# A nanobody against a bacterial response regulator

The surface this nanobody covers on its target, a bacterial response regulator, spans helix, strand and loop. It combines a nonpolar patch of phenylalanine, methionine and proline with scattered charged side chains.

Target sequence: MPKNIMIIDDEEDIRTYLMAVLEDNGFQTCTPAPEENVMDALQREQPDLVLLDIMMPQRSGISIFRDLRNTAEIEHVPVALISGIEKATGFFDGEIMPLLEGTDLTPPDGFIEKPIRIGQLLAVVEKILETKGEKGEFSD

Starting nanobody: QVQLVESGGGLVQAGGSLRLSCAASGSISLSPFAGWYRQAPGKQRELVAAIWDLGIRAYADSVKGRFTLSRDNAKNTVYLQMNSLKPEDTAVYYCNVNTRGQYWGQGTQVTVSS

All structures and binding effects here are computed estimates that only experiments could confirm. Residues are numbered sequentially along each chain, not by an antibody scheme. Each candidate makes one or two swaps in the best design so far, called the template, and is ranked against it.

## The CDR1 and CDR2 loops

What happens when the binder's CDR2 takes two swaps, tryptophan 52 to valine and isoleucine 56 to valine? Trp52 lies against target Ile96 and Phe111 and hydrogen-bonds to the Pro108 backbone, while Ile56 rests on target Phe92 and Phe111.

Prediction: The candidate ranks lower, and its placement is uncertain. Valines probably cover the nonpolar patch less well, and their side chains cannot hydrogen-bond, but the two effects cannot be separated.

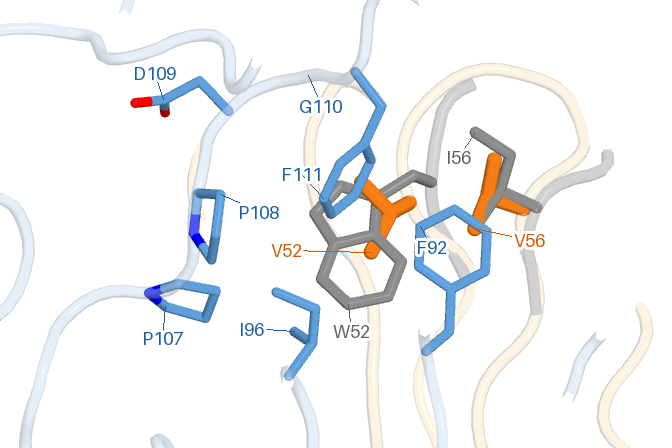
Valines at binder positions 52 and 56, laid onto the template's pose near target Phe92, Ile96 and Phe111, with old side chains gray, new ones orange and target residues blue. Dashes in these pictures mark polar contacts in a single prediction; the text goes by what most predictions agree on, which may be fewer bonds.

How does phenylalanine 33 to leucine fare? This CDR1 ring sits against target Pro107.

Prediction: It ranks far lower, with no reliable binding position. Aromatic rings stack well on proline, and a branched leucine may be a poor substitute despite being nonpolar.

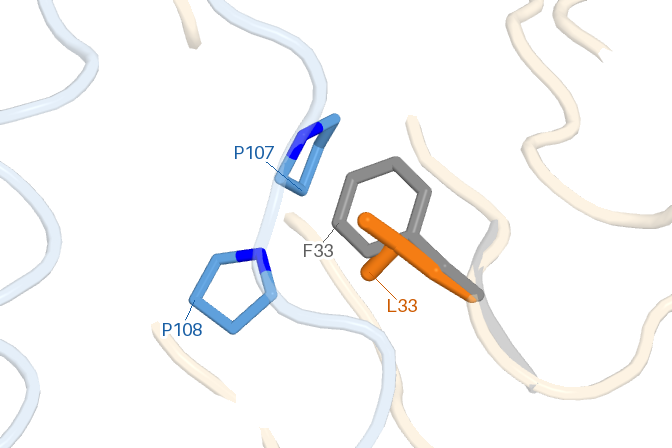
Phenylalanine 33 to leucine, laid onto the template's pose beside target Pro107 and Pro108.

What does aspartate 53 to glycine do? This CDR2 aspartate only grazes target Lys127.

Prediction: The ranking drops, and the binder cannot be placed with confidence. So faint a contact explains little, though glycine may make the loop too flexible.

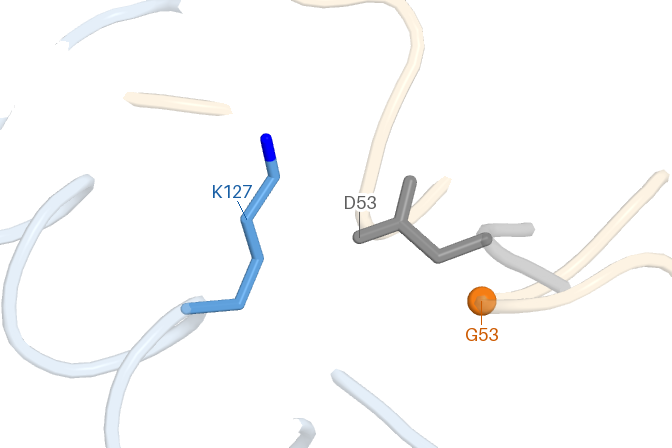
Aspartate 53 to glycine, shown with target Lys127.

Where does leucine 30 to asparagine land? Leu30, in CDR1, makes no consistent contact with the target.

Prediction: This candidate ranks higher and becomes the template. Asn30 just brushes target Lys127, but the binder shifts. Its Pro32 leaves target Asp109, Thr131 and Lys132 for Lys127, its Leu47 gains Pro107, and its Trp52 gains Phe92. The benefit probably comes from this reseating more than from asparagine's own contact.

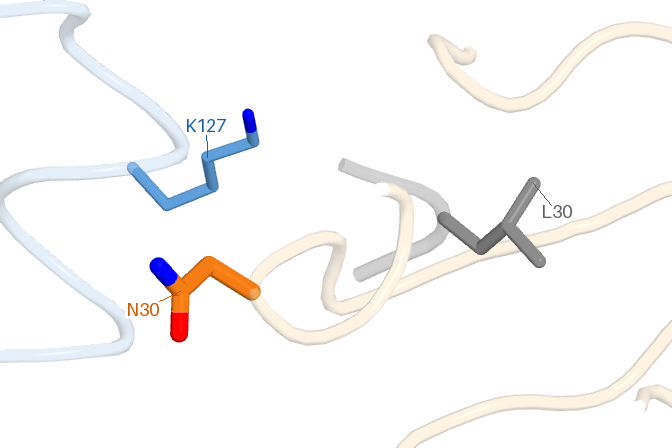
Leucine 30 to asparagine near target Lys127, with the old binder laid onto the new pose.

What follows from proline 32 to aspartate? In the template, this CDR1 proline leans on target Lys127.

Prediction: The result ranks far lower and has no dependable pose. Although lysine could pair with an acid, target Val124 and Ile128 are close by, and this largely nonpolar spot probably suits a charge badly.

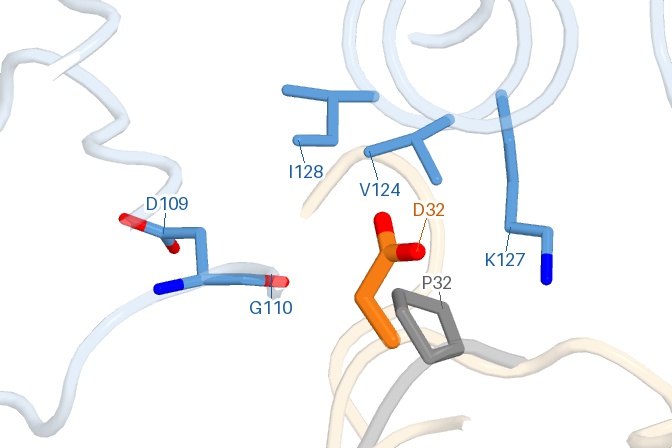
Proline 32 to aspartate, with target Asp109, Val124, Lys127 and Ile128.

## The CDR3 loop

What is the effect of arginine 100 to leucine? The binder's Arg100 touches target Pro78 and forms a salt bridge with Asp109.

Prediction: The ranking is about the same, and the template stays. Leu100 lies against target His76 and Lys132. Either these contacts offset the lost salt bridge, or the bridge contributes little.

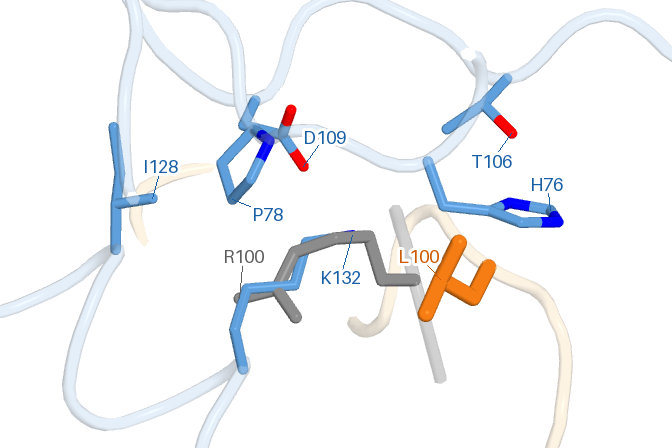
Arginine 100 to leucine, among target His76, Pro78, Asp109 and Lys132.

How does asparagine 98 to aspartate compare? The template's Asn98 has no lasting contact with the target.

Prediction: It ranks far lower, and no convincing pose emerges. The contacts do not explain this, though the new charge could be repelled by an acidic target residue such as Glu130.

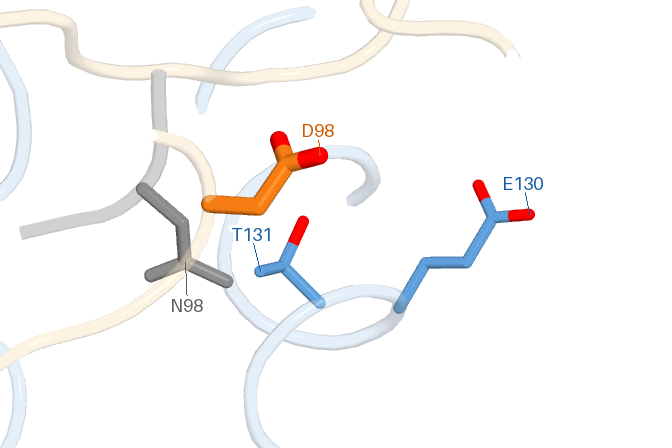
Asparagine 98 to aspartate, with target Glu130 and Thr131.

What about arginine 100 to isoleucine? The binder's arginine again starts out against target Pro78 and paired with Asp109.

Prediction: The candidate ranks about level with the template, which is kept. Like leucine, isoleucine meets target His76 and Lys132, suggesting that this position does not need a positive charge.

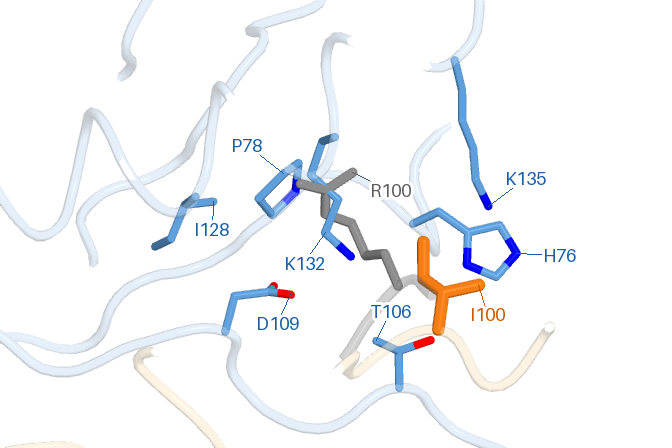
Arginine 100 to isoleucine, among target His76, Pro78, Asp109 and Lys132.

What comes of pairing asparagine 98 to arginine with threonine 99 to tyrosine? Binder Asn98 has no regular partner, whereas Thr99 nestles against target Pro107 and Asp109 and hydrogen-bonds to the latter.

Prediction: Together they rank lower. Arg98 touches target Pro107, hydrogen-bonds to its backbone and forms a salt bridge with Asp109, while Tyr99 meets Lys127. However, the binder loses its salt bridges from Lys64 to target Asp93 and from Arg100 to Asp109. The new contacts seem not to repay those displaced, and neither swap can be singled out.

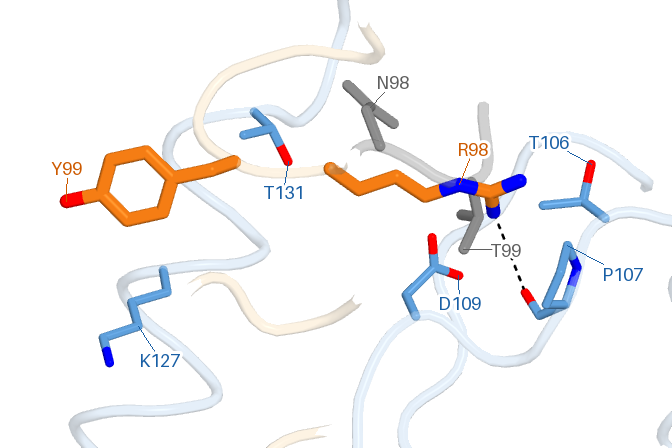
Arginine 98 and tyrosine 99 near target Pro107, Asp109 and Lys127, with the old binder laid onto the new pose.

How do arginine 57 to lysine and threonine 99 to glutamate fare together? Arg57, in CDR2, skims target Thr89 and Asp93, and Thr99 holds target Pro107 and Asp109.

Prediction: This pair ranks far lower. Lys57 finds no consistent partner, and Glu99 ends up near the like charge of target Glu130. Contacts rearrange elsewhere, with binder Leu47 leaving target Pro107 and binder Leu54 leaving Glu113. Repulsion and the loss of threonine's hydrogen bond are plausible causes, though the lysine may contribute.

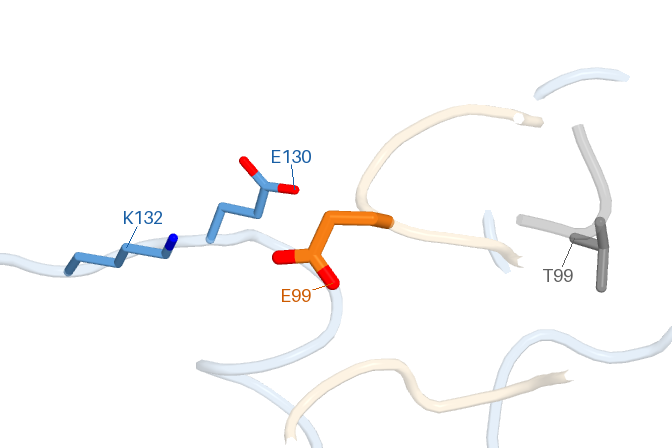
Threonine 99 to glutamate near target Glu130 and Lys132, with the old binder laid onto the new pose.

## CDR2 and its neighbors

What does tyrosine 59 to arginine change? The binder's Tyr59 hydrogen-bonds through its backbone to target Asp93.

Prediction: The candidate ranks far lower. The backbone bond survives, but binder Ala58 loses target Asp93, and binder Leu54 trades Phe111 for Gln120. The tyrosine ring may help hold CDR2 in shape, an indirect role that arginine would fill poorly.

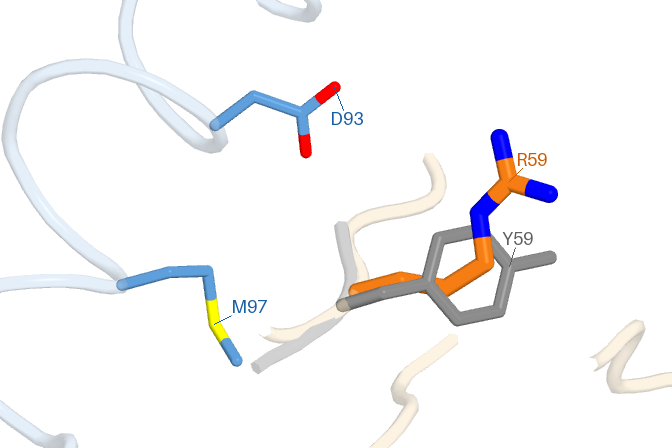
Tyrosine 59 to arginine, beside target Asp93 and Met97.

Where does leucine 54 to aspartate rank? This CDR2 leucine fits against target Ile85, Phe111 and Glu113.

Prediction: It ranks far lower, with the binding position unresolved. Aspartate would remove nonpolar contact and bring a negative charge close to target Glu113, both likely penalties.

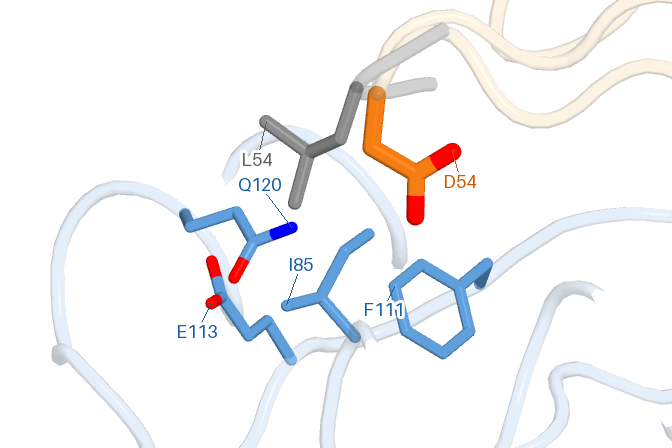
Leucine 54 to aspartate, laid onto the template's pose near target Ile85, Phe111 and Glu113.

What if tyrosine 59 to arginine comes with threonine 99 to glycine? The binder's tyrosine makes a backbone bond to target Asp93, and its threonine engages Pro107 and Asp109.

Prediction: The combination ranks far lower. Arg59 keeps the backbone bond, but binder Ala58 again loses target Asp93, and Gly99 only grazes Thr106 and Pro107. Glycine has no hydroxyl to offer Asp109, yet its share is unclear because the arginine alone causes a large drop.

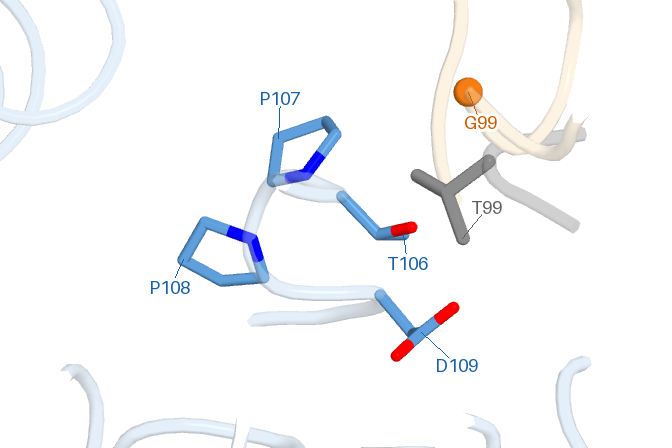
Threonine 99 to glycine, beside target Thr106, Pro107, Pro108 and Asp109.

What results from proline 32 to alanine plus isoleucine 56 to glutamate? Binder Pro32 touches target Lys127, and Ile56 sits among target Ile85, Phe92 and Phe111.

Prediction: The ranking falls a long way, and no pose is trustworthy. Burying glutamate in that nonpolar cluster is a likely cost, although the smaller alanine may matter too.

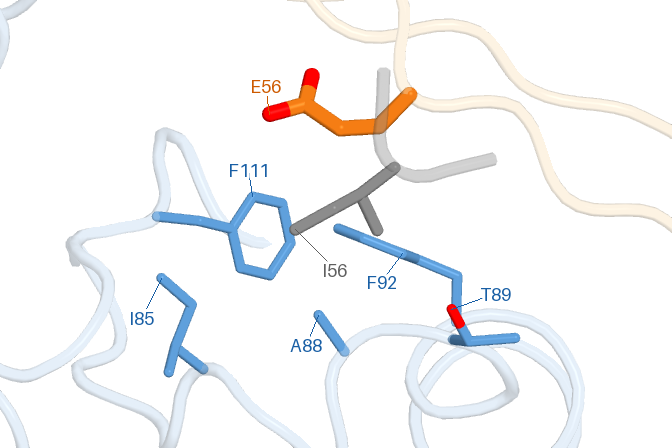
Isoleucine 56 to glutamate, among target Ile85, Phe92 and Phe111.

How does aspartate 53 to asparagine turn out? In the current template, Asp53 lightly touches target Phe111 and Val124.

Prediction: This candidate ranks far higher and takes over as the template. Asn53 settles against target Phe111 and hydrogen-bonds to its backbone. The amide sheds a charge beside nonpolar residues and adds a hydrogen-bond donor. Glycine also removed the charge but ranked lower in the starting design, so the amide itself probably matters.

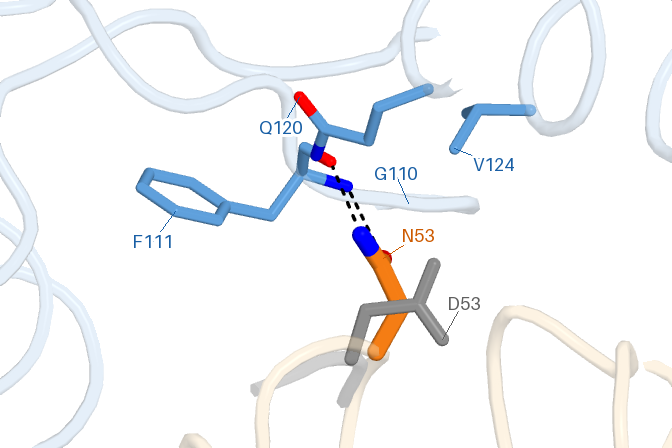
Aspartate 53 to asparagine, with target Gly110, Phe111, Gln120 and Val124.

What do tyrosine 59 to arginine and threonine 99 to glycine do in this template? As before, binder Tyr59 bonds to target Asp93 through its backbone, and Thr99 contacts Pro107 and Asp109.

Prediction: Again the pair ranks far lower. Arg59 now loses the backbone bond and only brushes target Met97, while Gly99 skims Thr106 and Pro107. Binder Ala58 and Lys64 also give up their contact and salt bridge, respectively, with target Asp93. Weakening the hold on both aspartates probably outweighs the contacts gained elsewhere.

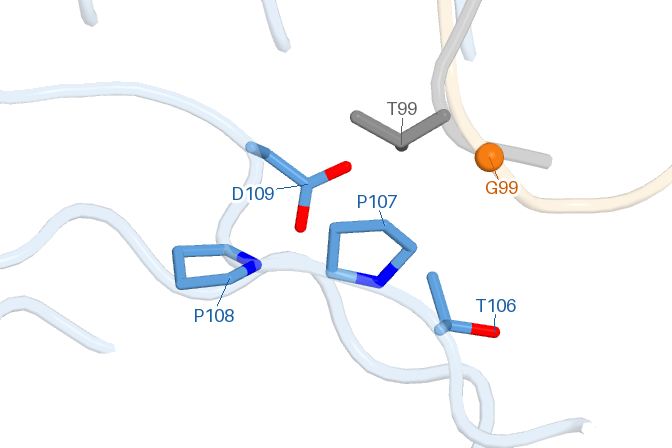
Threonine 99 to glycine in the Asn53 template, near target Thr106, Pro107 and Asp109.

## CDR1 and the base of CDR3

How do serine 31 to alanine and proline 32 to leucine compare with the template? In CDR1, Ser31 has no stable target contact, and Pro32 rests on target Lys127.

Prediction: The candidate ranks higher and is the new template. Ala31 still has no steady partner, but Leu32 spreads across target Val124, Lys127 and Ile128, and binder Arg100 gains a hydrogen bond to the target's Val77 backbone. Leucine's reach along the helix is the likelier explanation, though neither swap is tested alone.

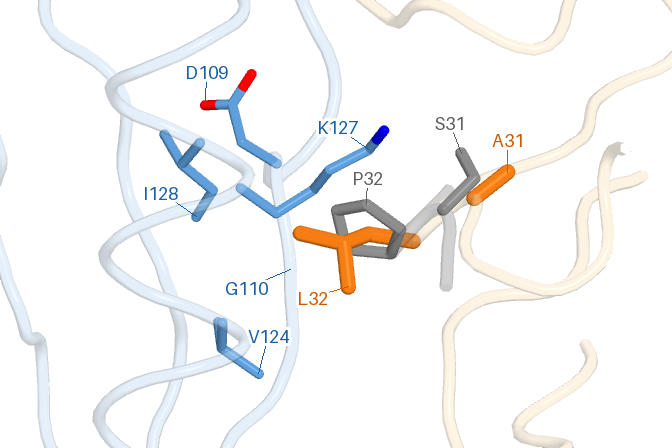
Serine 31 to alanine and proline 32 to leucine, with target Val124, Lys127 and Ile128.

What is the outcome of asparagine 96 to tryptophan? Asn96, at the base of CDR3, does not consistently touch the target.

Prediction: It ranks far lower, and its placement is unreliable. No lost contact accounts for this, but the bulky ring may crowd the binder's own loops or the interface.

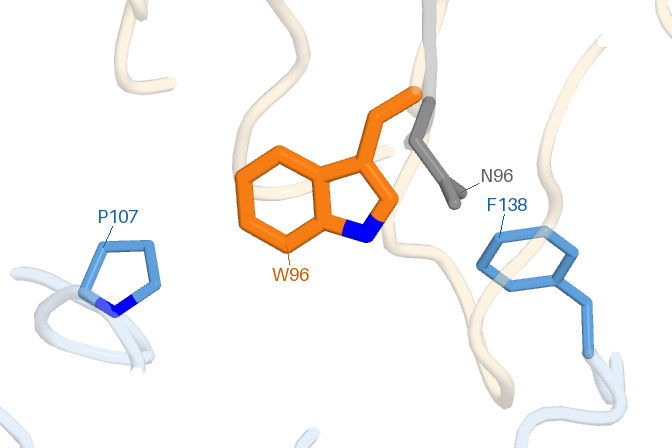
Asparagine 96 to tryptophan, laid onto the template's pose near target Pro107 and Phe138.

## The whole interface

The best design carries leucine 30 to asparagine, serine 31 to alanine, proline 32 to leucine and aspartate 53 to asparagine. It ranks far higher than the starting nanobody, and its interface is predicted with confidence.

Final nanobody: QVQLVESGGGLVQAGGSLRLSCAASGSISNALFAGWYRQAPGKQRELVAAIWNLGIRAYADSVKGRFTLSRDNAKNTVYLQMNSLKPEDTAVYYCNVNTRGQYWGQGTQVTVSS

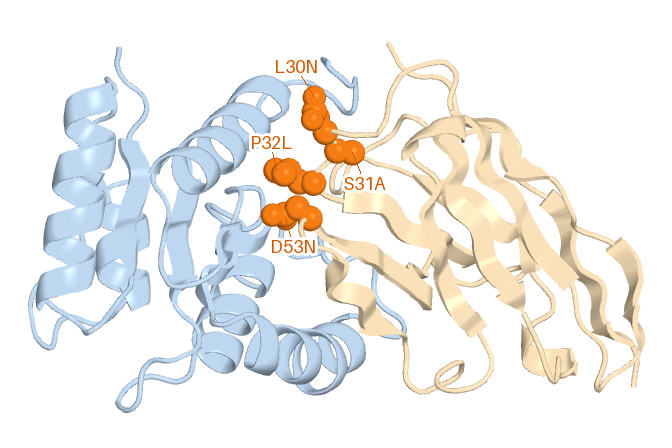
The final complex, with the target pale blue, the binder pale orange and side chains that differ from the start as orange spheres.

The predictions favor substantial nonpolar side chains at binder positions 52, 54 and 56, covering the target's Ile85, Phe92 and Phe111, with a neutral amide at 53 bonding to the Phe111 backbone. In CDR1, they favor an aromatic ring at 33 against target Pro107, leucine at 32 (tested alongside Ala31) on the helix bearing Val124 and Ile128, and asparagine over leucine at 30.

Around this core, the modelled interface holds target Asp93 through binder Tyr59 and Lys64, and target Asp109 through the hydroxyl of binder Thr99, although that threonine is never swapped alone. Binder position 100 accepts arginine, leucine or isoleucine about equally.

The predictions argue against aspartate at binder positions 32, 54 and 98, glycine at 53, leucine at 33, arginine at 59 and tryptophan at 96. With less certainty, because they come from paired swaps, they also discourage glutamate at 56 or 99 and shrinking 52 and 56 to valine.